# Editing a minibinder against a YceI-like protein

The target was a lipid/polyisoprenoid-binding YceI-like domain-containing protein from Myxococcota.

Target sequence: MDNTTITSTPSAISSQAARWTIDASHSSVSFSVRHMMISNVRGGFAGVAGEVTYDPRRPEASRVSATIDAASIHTREDKRDEHLRSADFFDVEAHPTITFASRSVRRRGEGLDVVGDLTIRGVSREVTLAVSELSGEHDDPYGNRRLGAAATTKIRRSDFGMSFNAVLETGGVLVGDEISITLDIQLIKQA

Starting minibinder, 88 residues: SHEKYDRLIDSVLGIHRKIPKETFKELVNLAVKIALSDDMEEKRRAYARVIEILRELQEKYPQHRDEFQEIIEIAERLLALDEAEAAQ

Co-folded model of the target and the binder:
């Protein structure tokens, strides 16, 4: 039946895109927002998962898909975390996941701009992740092939329907609209 | 900066949907005054007003009594810390 000559494919020389999975336990998604005149509120999410397709010779062909468990938000204050999970902010009962899906990737000097759709509270907006560091590929002691990436972006809460605030006697508002986001991601290569 | 007051402020913000809008506005502004004031007498009056409002809210909204009690306790602990600092 199978008279075709079967040759071993040499290991790809190449440049074929490889699939990478986010290592949640060694990755962080962090944010900060200002409480006017009082403090910066800082926090993160523990439940990040996702996949990256990446070819180091053609990084522009890369794809990024990620999800975050919105309920995993933490800021070191239990009362703040409860409020952030509520309908005033992430509304995690109705919108349990935050998602990102890339549309395009462009080189920017030694880094990359990953443009994609960020969805929070069921509202999608285009954002650009400014990837500033890519580690070289390396092996860990357990036989996994790893790659590290650091990225930043900024968003506005009001663009995602998170308009909660409190009016101060001075005429301003307590909670800033701009959120600074920092990503430190470890990726494990898939077979 | 003023992060020791974060728990009071966050606890007040968290009851936004459980109390009347004008009461919420008053409580937030008292908590901010507590966080930013350098005048201990002004702080004492603001703490007293916060606690007074929360006790009235406990009577009016008994279904939230425990949460209001937690905020009272936070305010009382912060007042004691502020008084100790002022005495040094």
């Amino acid at each position: 039946m199978d008279n075709t000559t079967i040759t071993s494919t040499p290991s790809a020389i190449s440049s074929q895109a490889a699939r990478w999975t986010i290592d949640a336990s060694h990755s962080s998604v962090s944010f900060s927002v200002r409480h006017m005149m009082i403090s910066n509120v800082r926090g993160g999410f523990a439940g990040v998962a996702g996949e990256v397709t990446y070819d180091p010779r053609r990084p522009e062909a890369s794809r990024v898909s990620a999800t975050i468990d919105a309920a995993s938000i933490h800021t070191r204050e239990d009362k703040r975390d409860e409020h952030l999970r509520s309908a005033d902010f992430f509304d995690v009962e109705a919108h349990p996941t935050i998602t990102f899906a890339s549309r395009s990737v462009r080189r920017r000097g030694e880094g990359l701009d990953v443009v994609g759709d960020l969805t929070i509270r069921g509202v999608s907006r285009e954002v650009t992740l400014a990837v500033s560091e890519l580690s070289g590929e390396h092996d860990d002691p357990y036989g996994n092939r790893r790659l590290g990436a650091a990225a930043t972006t900024k968003i506005r809460r009001s663009d995602f329907g998170m308009s909660f605030n409190a009016v101060l006697e001075t005429g301003g508002v307590l909670v800033g609209d701009e959120i600074s986001i920092t990503l430190d991601i470890q990726l494990i290569k898939q077979a | 900066s003023h992060e020791k007051y974060d728990r009071l402020i966050d606890s007040v913000l968290g009851i936004h949907r459980k109390i009347p809008k004008e009461t919420f506005k008053e409580l937030v502004n008292l908590a901010v005054k507590i966080a930013l004031s350098d005048d201990m007498e002004e702080k004492r009056r603001a703490y007293a007003r916060v606690i007074e409002i929360l006790r009235e809210l406990q009577e009016k909204y008994p279904q939230h009594r425990d949460e209001f009690q937690e905020i009272i306790e936070i305010a009382e602990r912060l007042l004691a810390l502020d008084e100790a600092e002022a005495a040094q």

All structures and binding outcomes described here were computed, not measured.

The site mixed charged and nonpolar surfaces. On the charged side, binder Asp6 and Asp10 formed salt bridges with target Arg80, binder Arg7 with target Glu77, binder Arg17 with target Asp88, and binder Glu70 with target Lys79. Elsewhere, the binder's first two helices met the target's nonpolar Ile38, on a strand, and Phe164, Leu168 and Leu174, in loops. Each design was made from the best one so far, called the parent, and compared with it.

## Leu13Tyr

Leu13Tyr, in the binder's first helix, was predicted to weaken binding. Leucine had rested against target Phe164 and Leu174. Tyrosine kept both, reached target His35 and His83, and hydrogen-bonded to His35. These added contacts did not explain the loss, though the rigid ring may have fitted less comfortably than leucine.

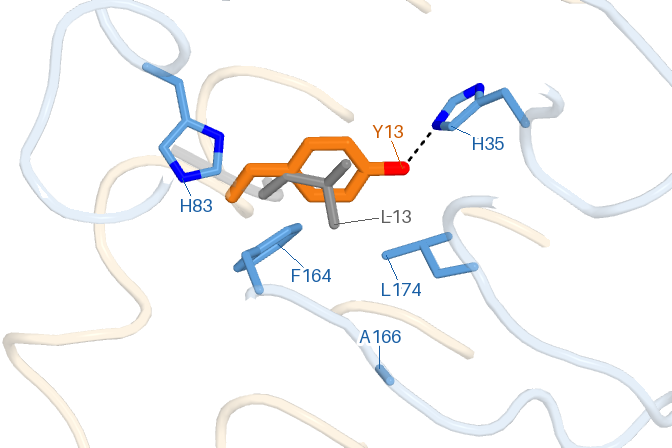
Leu13Tyr, with the old side chain in gray, the new one in orange, and target His35, His83, Phe164 and Leu174 in blue. Throughout, dashed lines are the polar contacts of just the one model drawn; the text follows the consensus of the predictions, so the two can differ.

## Asn29Gly

Asn29Gly, in the second helix, was computed to be unfavorable. Asparagine had hydrogen-bonded to the backbone of target Val167 and Glu169 and lain against Leu168 and Glu169. Glycine, lacking a side chain, made no lasting contact. Releasing this target loop probably mattered, and glycine's flexibility may also have loosened the helix.

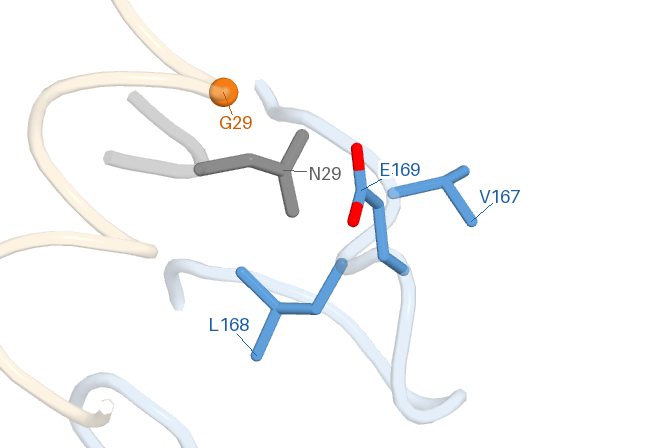
Asn29Gly beside target Val167, Leu168 and Glu169.

## Ser1Gly and Leu13Pro

Together, Ser1Gly and Leu13Pro gave a predicted loss. The binder's first residue had no stable contact in either form. Pro13 touched target His83 and Phe164 but gave up Leu174. Proline also lacks the backbone amide hydrogen that helices rely on, making it the likelier cause, although neither edit was tested alone.

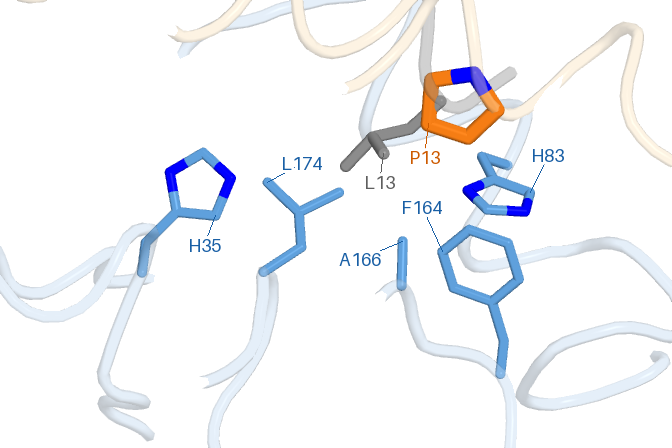
Leu13Pro among target His35, His83, Phe164 and Leu174.

## Ser11Thr

Ser11Thr, in the first helix, left predicted binding about the same. Serine had only grazed target Lys79, whereas threonine, with its extra methyl group, settled against it. The closer contact brought no clear advantage, and the edit was not kept.

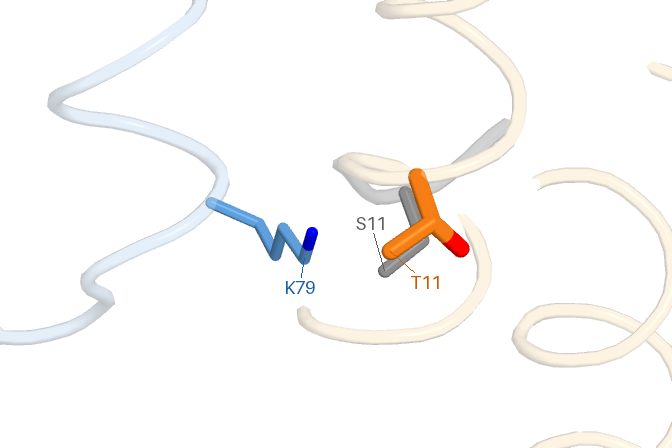
Ser11Thr next to target Lys79.

## Val32Lys

Val32Lys, in the second helix, was predicted to weaken binding. Valine had sat against target Ile38. The edited binder could not be placed reliably, so its contacts were unknown. Plausibly, a charged side chain was poorly suited to this nonpolar surface.

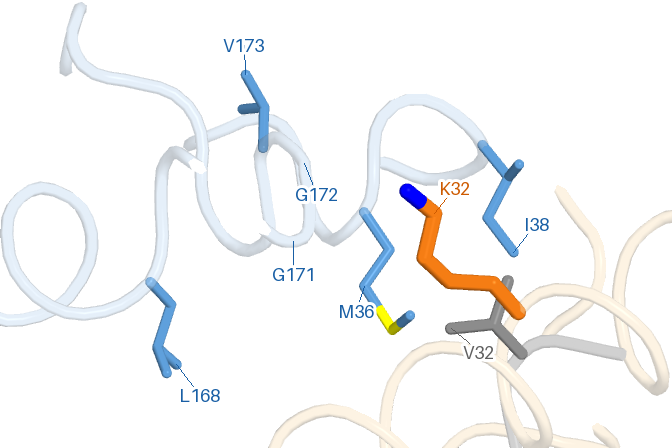
Val32Lys with target Met36, Ile38 and Leu168.

## Asp10Tyr and Leu79Glu

The pairing of Asp10Tyr and Leu79Glu was computed to be favorable. In the first helix, Tyr10 gave up aspartate's salt bridge to target Arg80 but still lay against that residue, and added contact with target Lys79 and His35, including a hydrogen bond to the histidine. Binder Leu13 also gained target His83, and binder Val32 gained target Leu168.

A tyrosine ring can cover the hydrocarbon stems of lysine and arginine while its hydroxyl finds a polar partner. That suggested Tyr10 as the source of the gain, since binder position 79, in the fourth helix, made no steady contact before or after. The edits were not separated, however, and both passed into the new parent.

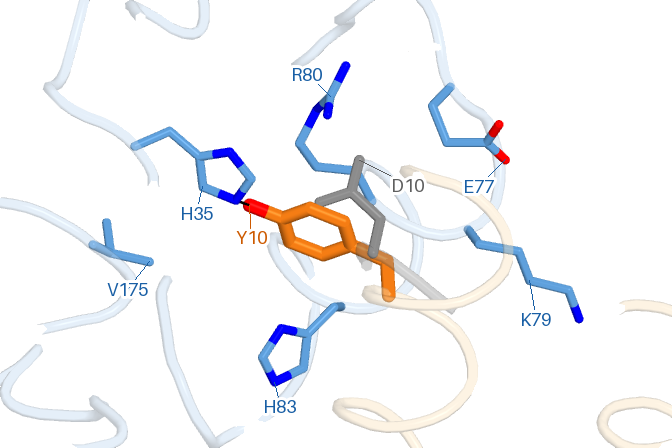
Asp10Tyr amid target His35, Lys79, Arg80 and His83.

## Val32Met and Glu70Tyr

A predicted loss followed from Val32Met with Glu70Tyr. In this parent, Val32 touched target Met36 and Leu168, but the longer methionine met Leu174 instead. In the fourth helix, Tyr70 leaned on target Lys79 without the charge needed for glutamate's salt bridge. Either change could have been responsible.

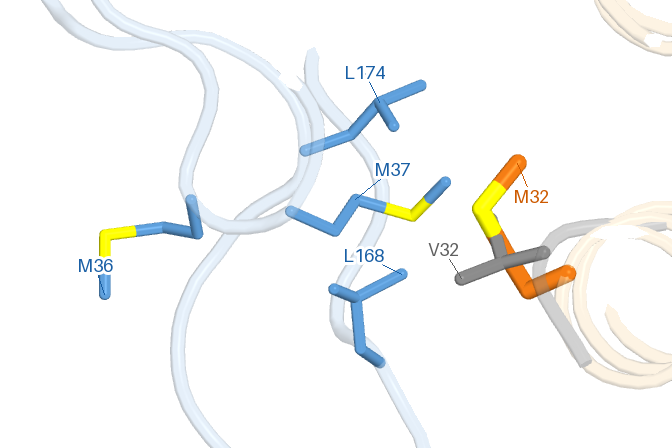
Val32Met near target Met36, Met37, Leu168 and Leu174.

## Leu13Asn

Leu13Asn was predicted to weaken binding greatly. Asparagine retained target His83 and Phe164 but lost Leu174. Binder Val28 picked up that residue, while binder Val32 lost target Leu168. Because asparagine is only somewhat smaller than leucine, much of the cost probably came from placing a polar amide among nonpolar neighbors.

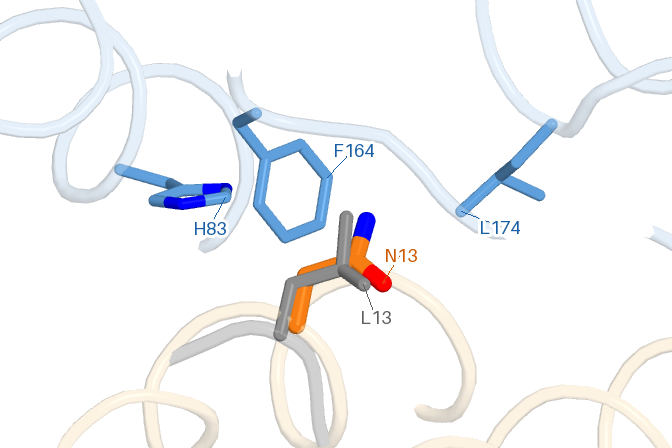
Leu13Asn facing target His83, Phe164 and Leu174.

## Gly14Leu and Gln58Met

Gly14Leu and Gln58Met produced a predicted gain. Glycine, in the first helix, had scarcely reached target His83. Leucine spread across Lys79, Glu82 and His83 on a target helix, and binder Tyr10 now touched His83 too. Leucine probably filled unused space, and it also favors helices more than glycine does. Position 58, in the third helix, had no lasting target contact in either form. Both edits were carried forward.

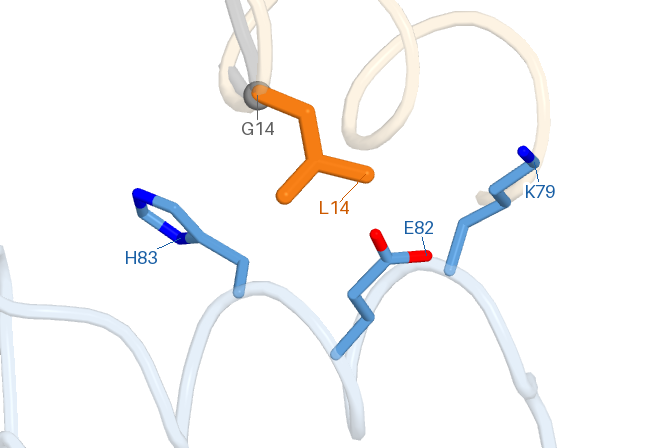
Gly14Leu alongside target Lys79, Glu82 and His83.

## Arg7Lys and Leu14Gly

Arg7Lys combined with Leu14Gly was computed to be unfavorable. In the first helix, Lys7 preserved arginine's salt bridge to target Glu77 and its contact with Lys79, while easing a close approach of positive charges. Restoring Gly14 removed leucine's packing, and binder Tyr10 lost target His83. Since Met58 was still present, the result pointed to Leu14 as the useful part of the previous design, although Arg7Lys may have carried its own cost.

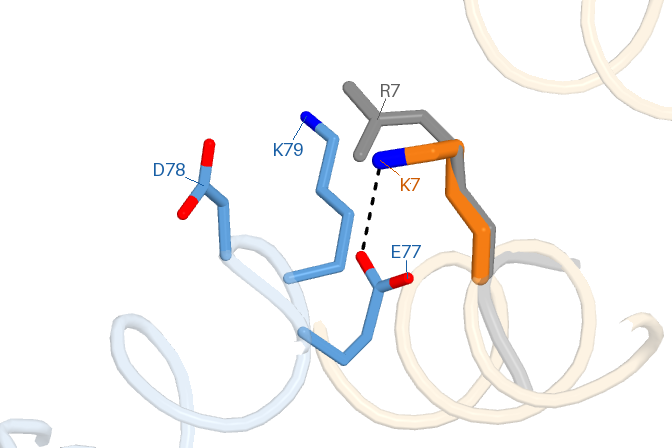
Arg7Lys beside target Glu77, Asp78 and Lys79.

## Ile9Val and Leu13Ser

Ile9Val and Leu13Ser brought a large predicted loss. Both shortened side chains on the first helix. Ile9 had pressed against target Met36 and Leu174, which valine only brushed. Ser13 kept target Phe164 but lost His83 and Leu174. New hydrogen bonds appeared elsewhere, including one from binder Tyr10 to target Arg80, but apparently could not replace the nonpolar packing.

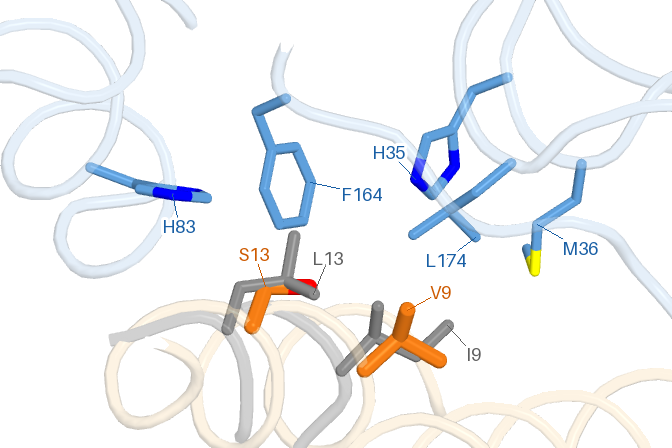
Leu13Ser and Ile9Val with target Met36, His83, Phe164 and Leu174.

## Glu70Trp

Glu70Trp was computed to be strongly unfavorable. Tryptophan lay against target Lys79 in place of the salt bridge, and the binder shifted. Salt bridges from binder Glu3 to target Arg76 and from binder Asp6 to target Arg80 also disappeared, though Asp6 gained a hydrogen bond to target Ser39. Consistent with the earlier Tyr70 design, an aromatic ring seemed a poor substitute for negative charge here.

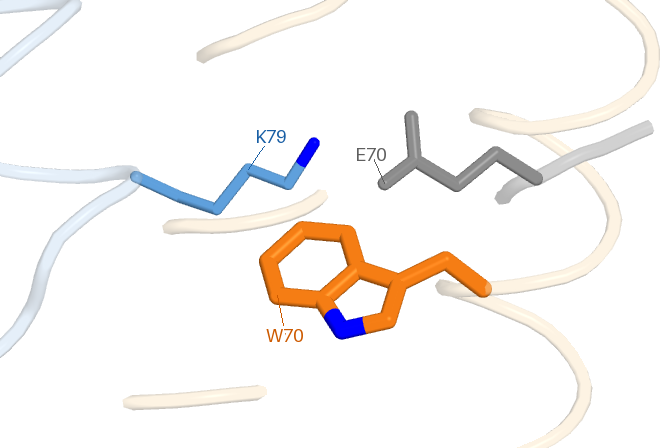
Glu70Trp next to target Lys79.

## His2Met and Ser11Asn

His2Met with Ser11Asn was predicted to weaken binding sharply. In the parent's first helix, His2 rested on target Ile38 and Ser11 skimmed target Lys79. No dependable arrangement of the edited complex emerged, so contacts could neither explain the loss nor assign it to one edit.

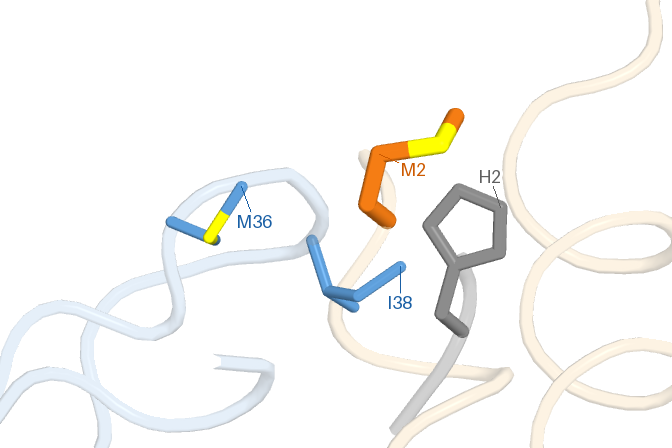
His2Met with target Met36 and Ile38.

## His2Tyr

His2Tyr was computed to be roughly neutral. Tyrosine lay on target Ile38 as histidine had, suggesting that either flat ring could serve there. The parent retained His2.

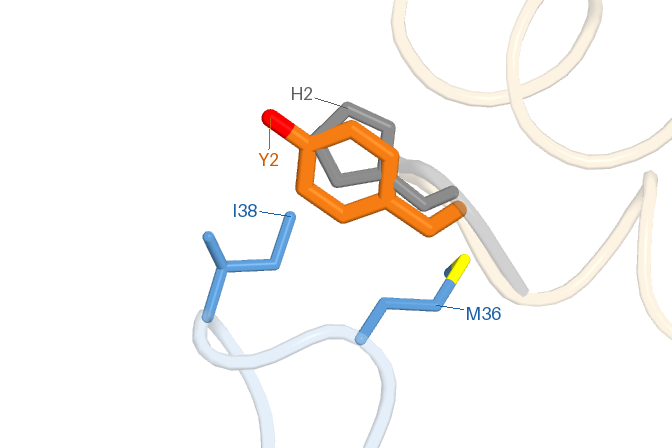
His2Tyr near target Met36 and Ile38.

## Ile15Leu

Ile15Leu, in the first helix, was predicted to strengthen binding. Neither side chain made steady contact with the target. Binder His16 gained packing against target Asp88, while binder Ile9 lost target Leu174, an exchange that did not clearly explain the gain. Leucine, branching farther from the backbone, may have suited the helix better. This design became the parent.

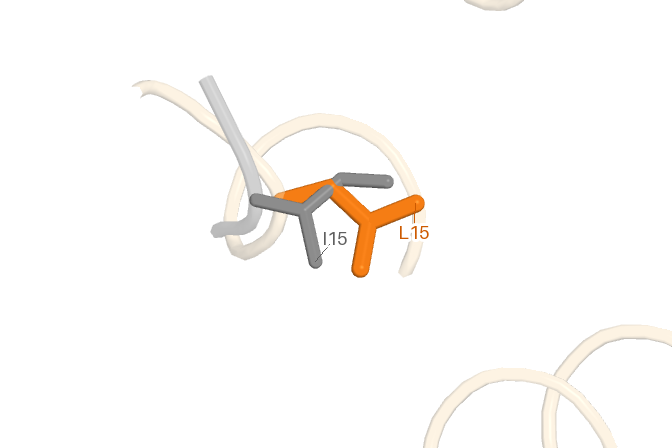
Ile15Leu, with no target residue close enough to be drawn.

## Tyr10Arg and Leu36Tyr

For Tyr10Arg and Leu36Tyr, the result was a large predicted loss. Tyr10 had hydrogen-bonded to target His35 and touched Lys79, Arg80 and His83, while binder Leu36, in the second helix, had met target Met36 and Ile38. The new complex was too uncertain to interpret. Arginine may have been repelled by target Lys79 and Arg80, or Tyr36 may have crowded its nonpolar neighbors.

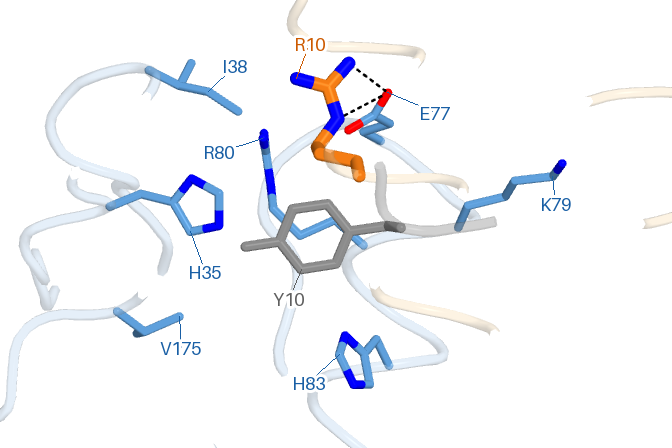
Tyr10Arg with target His35, Lys79, Arg80 and His83.

## The resulting binder

The best design was the one that introduced Ile15Leu, which also carried Asp10Tyr, Gly14Leu, Gln58Met and Leu79Glu. It was computed to be far more favorable than the start, with a confidently predicted interface.

Final sequence: SHEKYDRLIYSVLLLHRKIPKETFKELVNLAVKIALSDDMEEKRRAYARVIEILRELMEKYPQHRDEFQEIIEIAERLEALDEAEAAQ

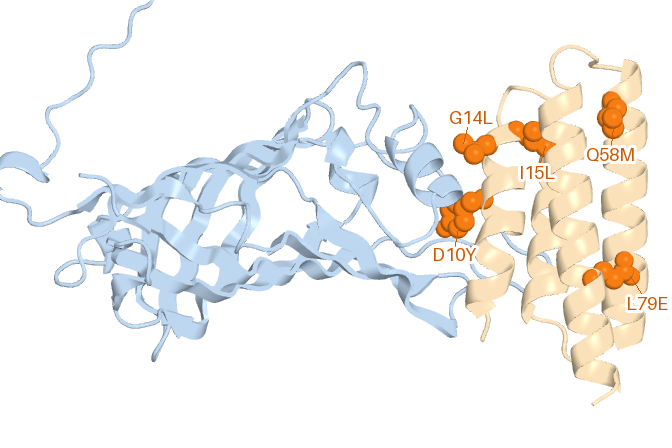
The whole final complex, with the target in pale blue, the binder in pale orange, and side chains that differ from the start as orange spheres.

## What this target wants from a binder

The predictions favored a first helix that packed closely against the target: tyrosine at binder position 10 to reach target His35, Lys79 and Arg80; leucine at 13 against target His83, Phe164 and Leu174; and leucine at 14 along the target helix. Support was firmest for Leu13, because Tyr10 and Leu14 were only tested alongside other edits. Leucine was also preferred to isoleucine at 15, apparently indirectly.

Around this center, the predictions favored binder Asn29 for hydrogen bonding to the target's loop backbone, a compact nonpolar residue at 32, and glutamate at 70 opposite target Lys79. They disfavored polar or aromatic replacements for Leu13 and probably proline, along with glycine at 29, lysine at 32 and bulky rings at 70. Extra contacts alone did not ensure a predicted gain, so the side chain's shape and charge also appeared to need a match on the target.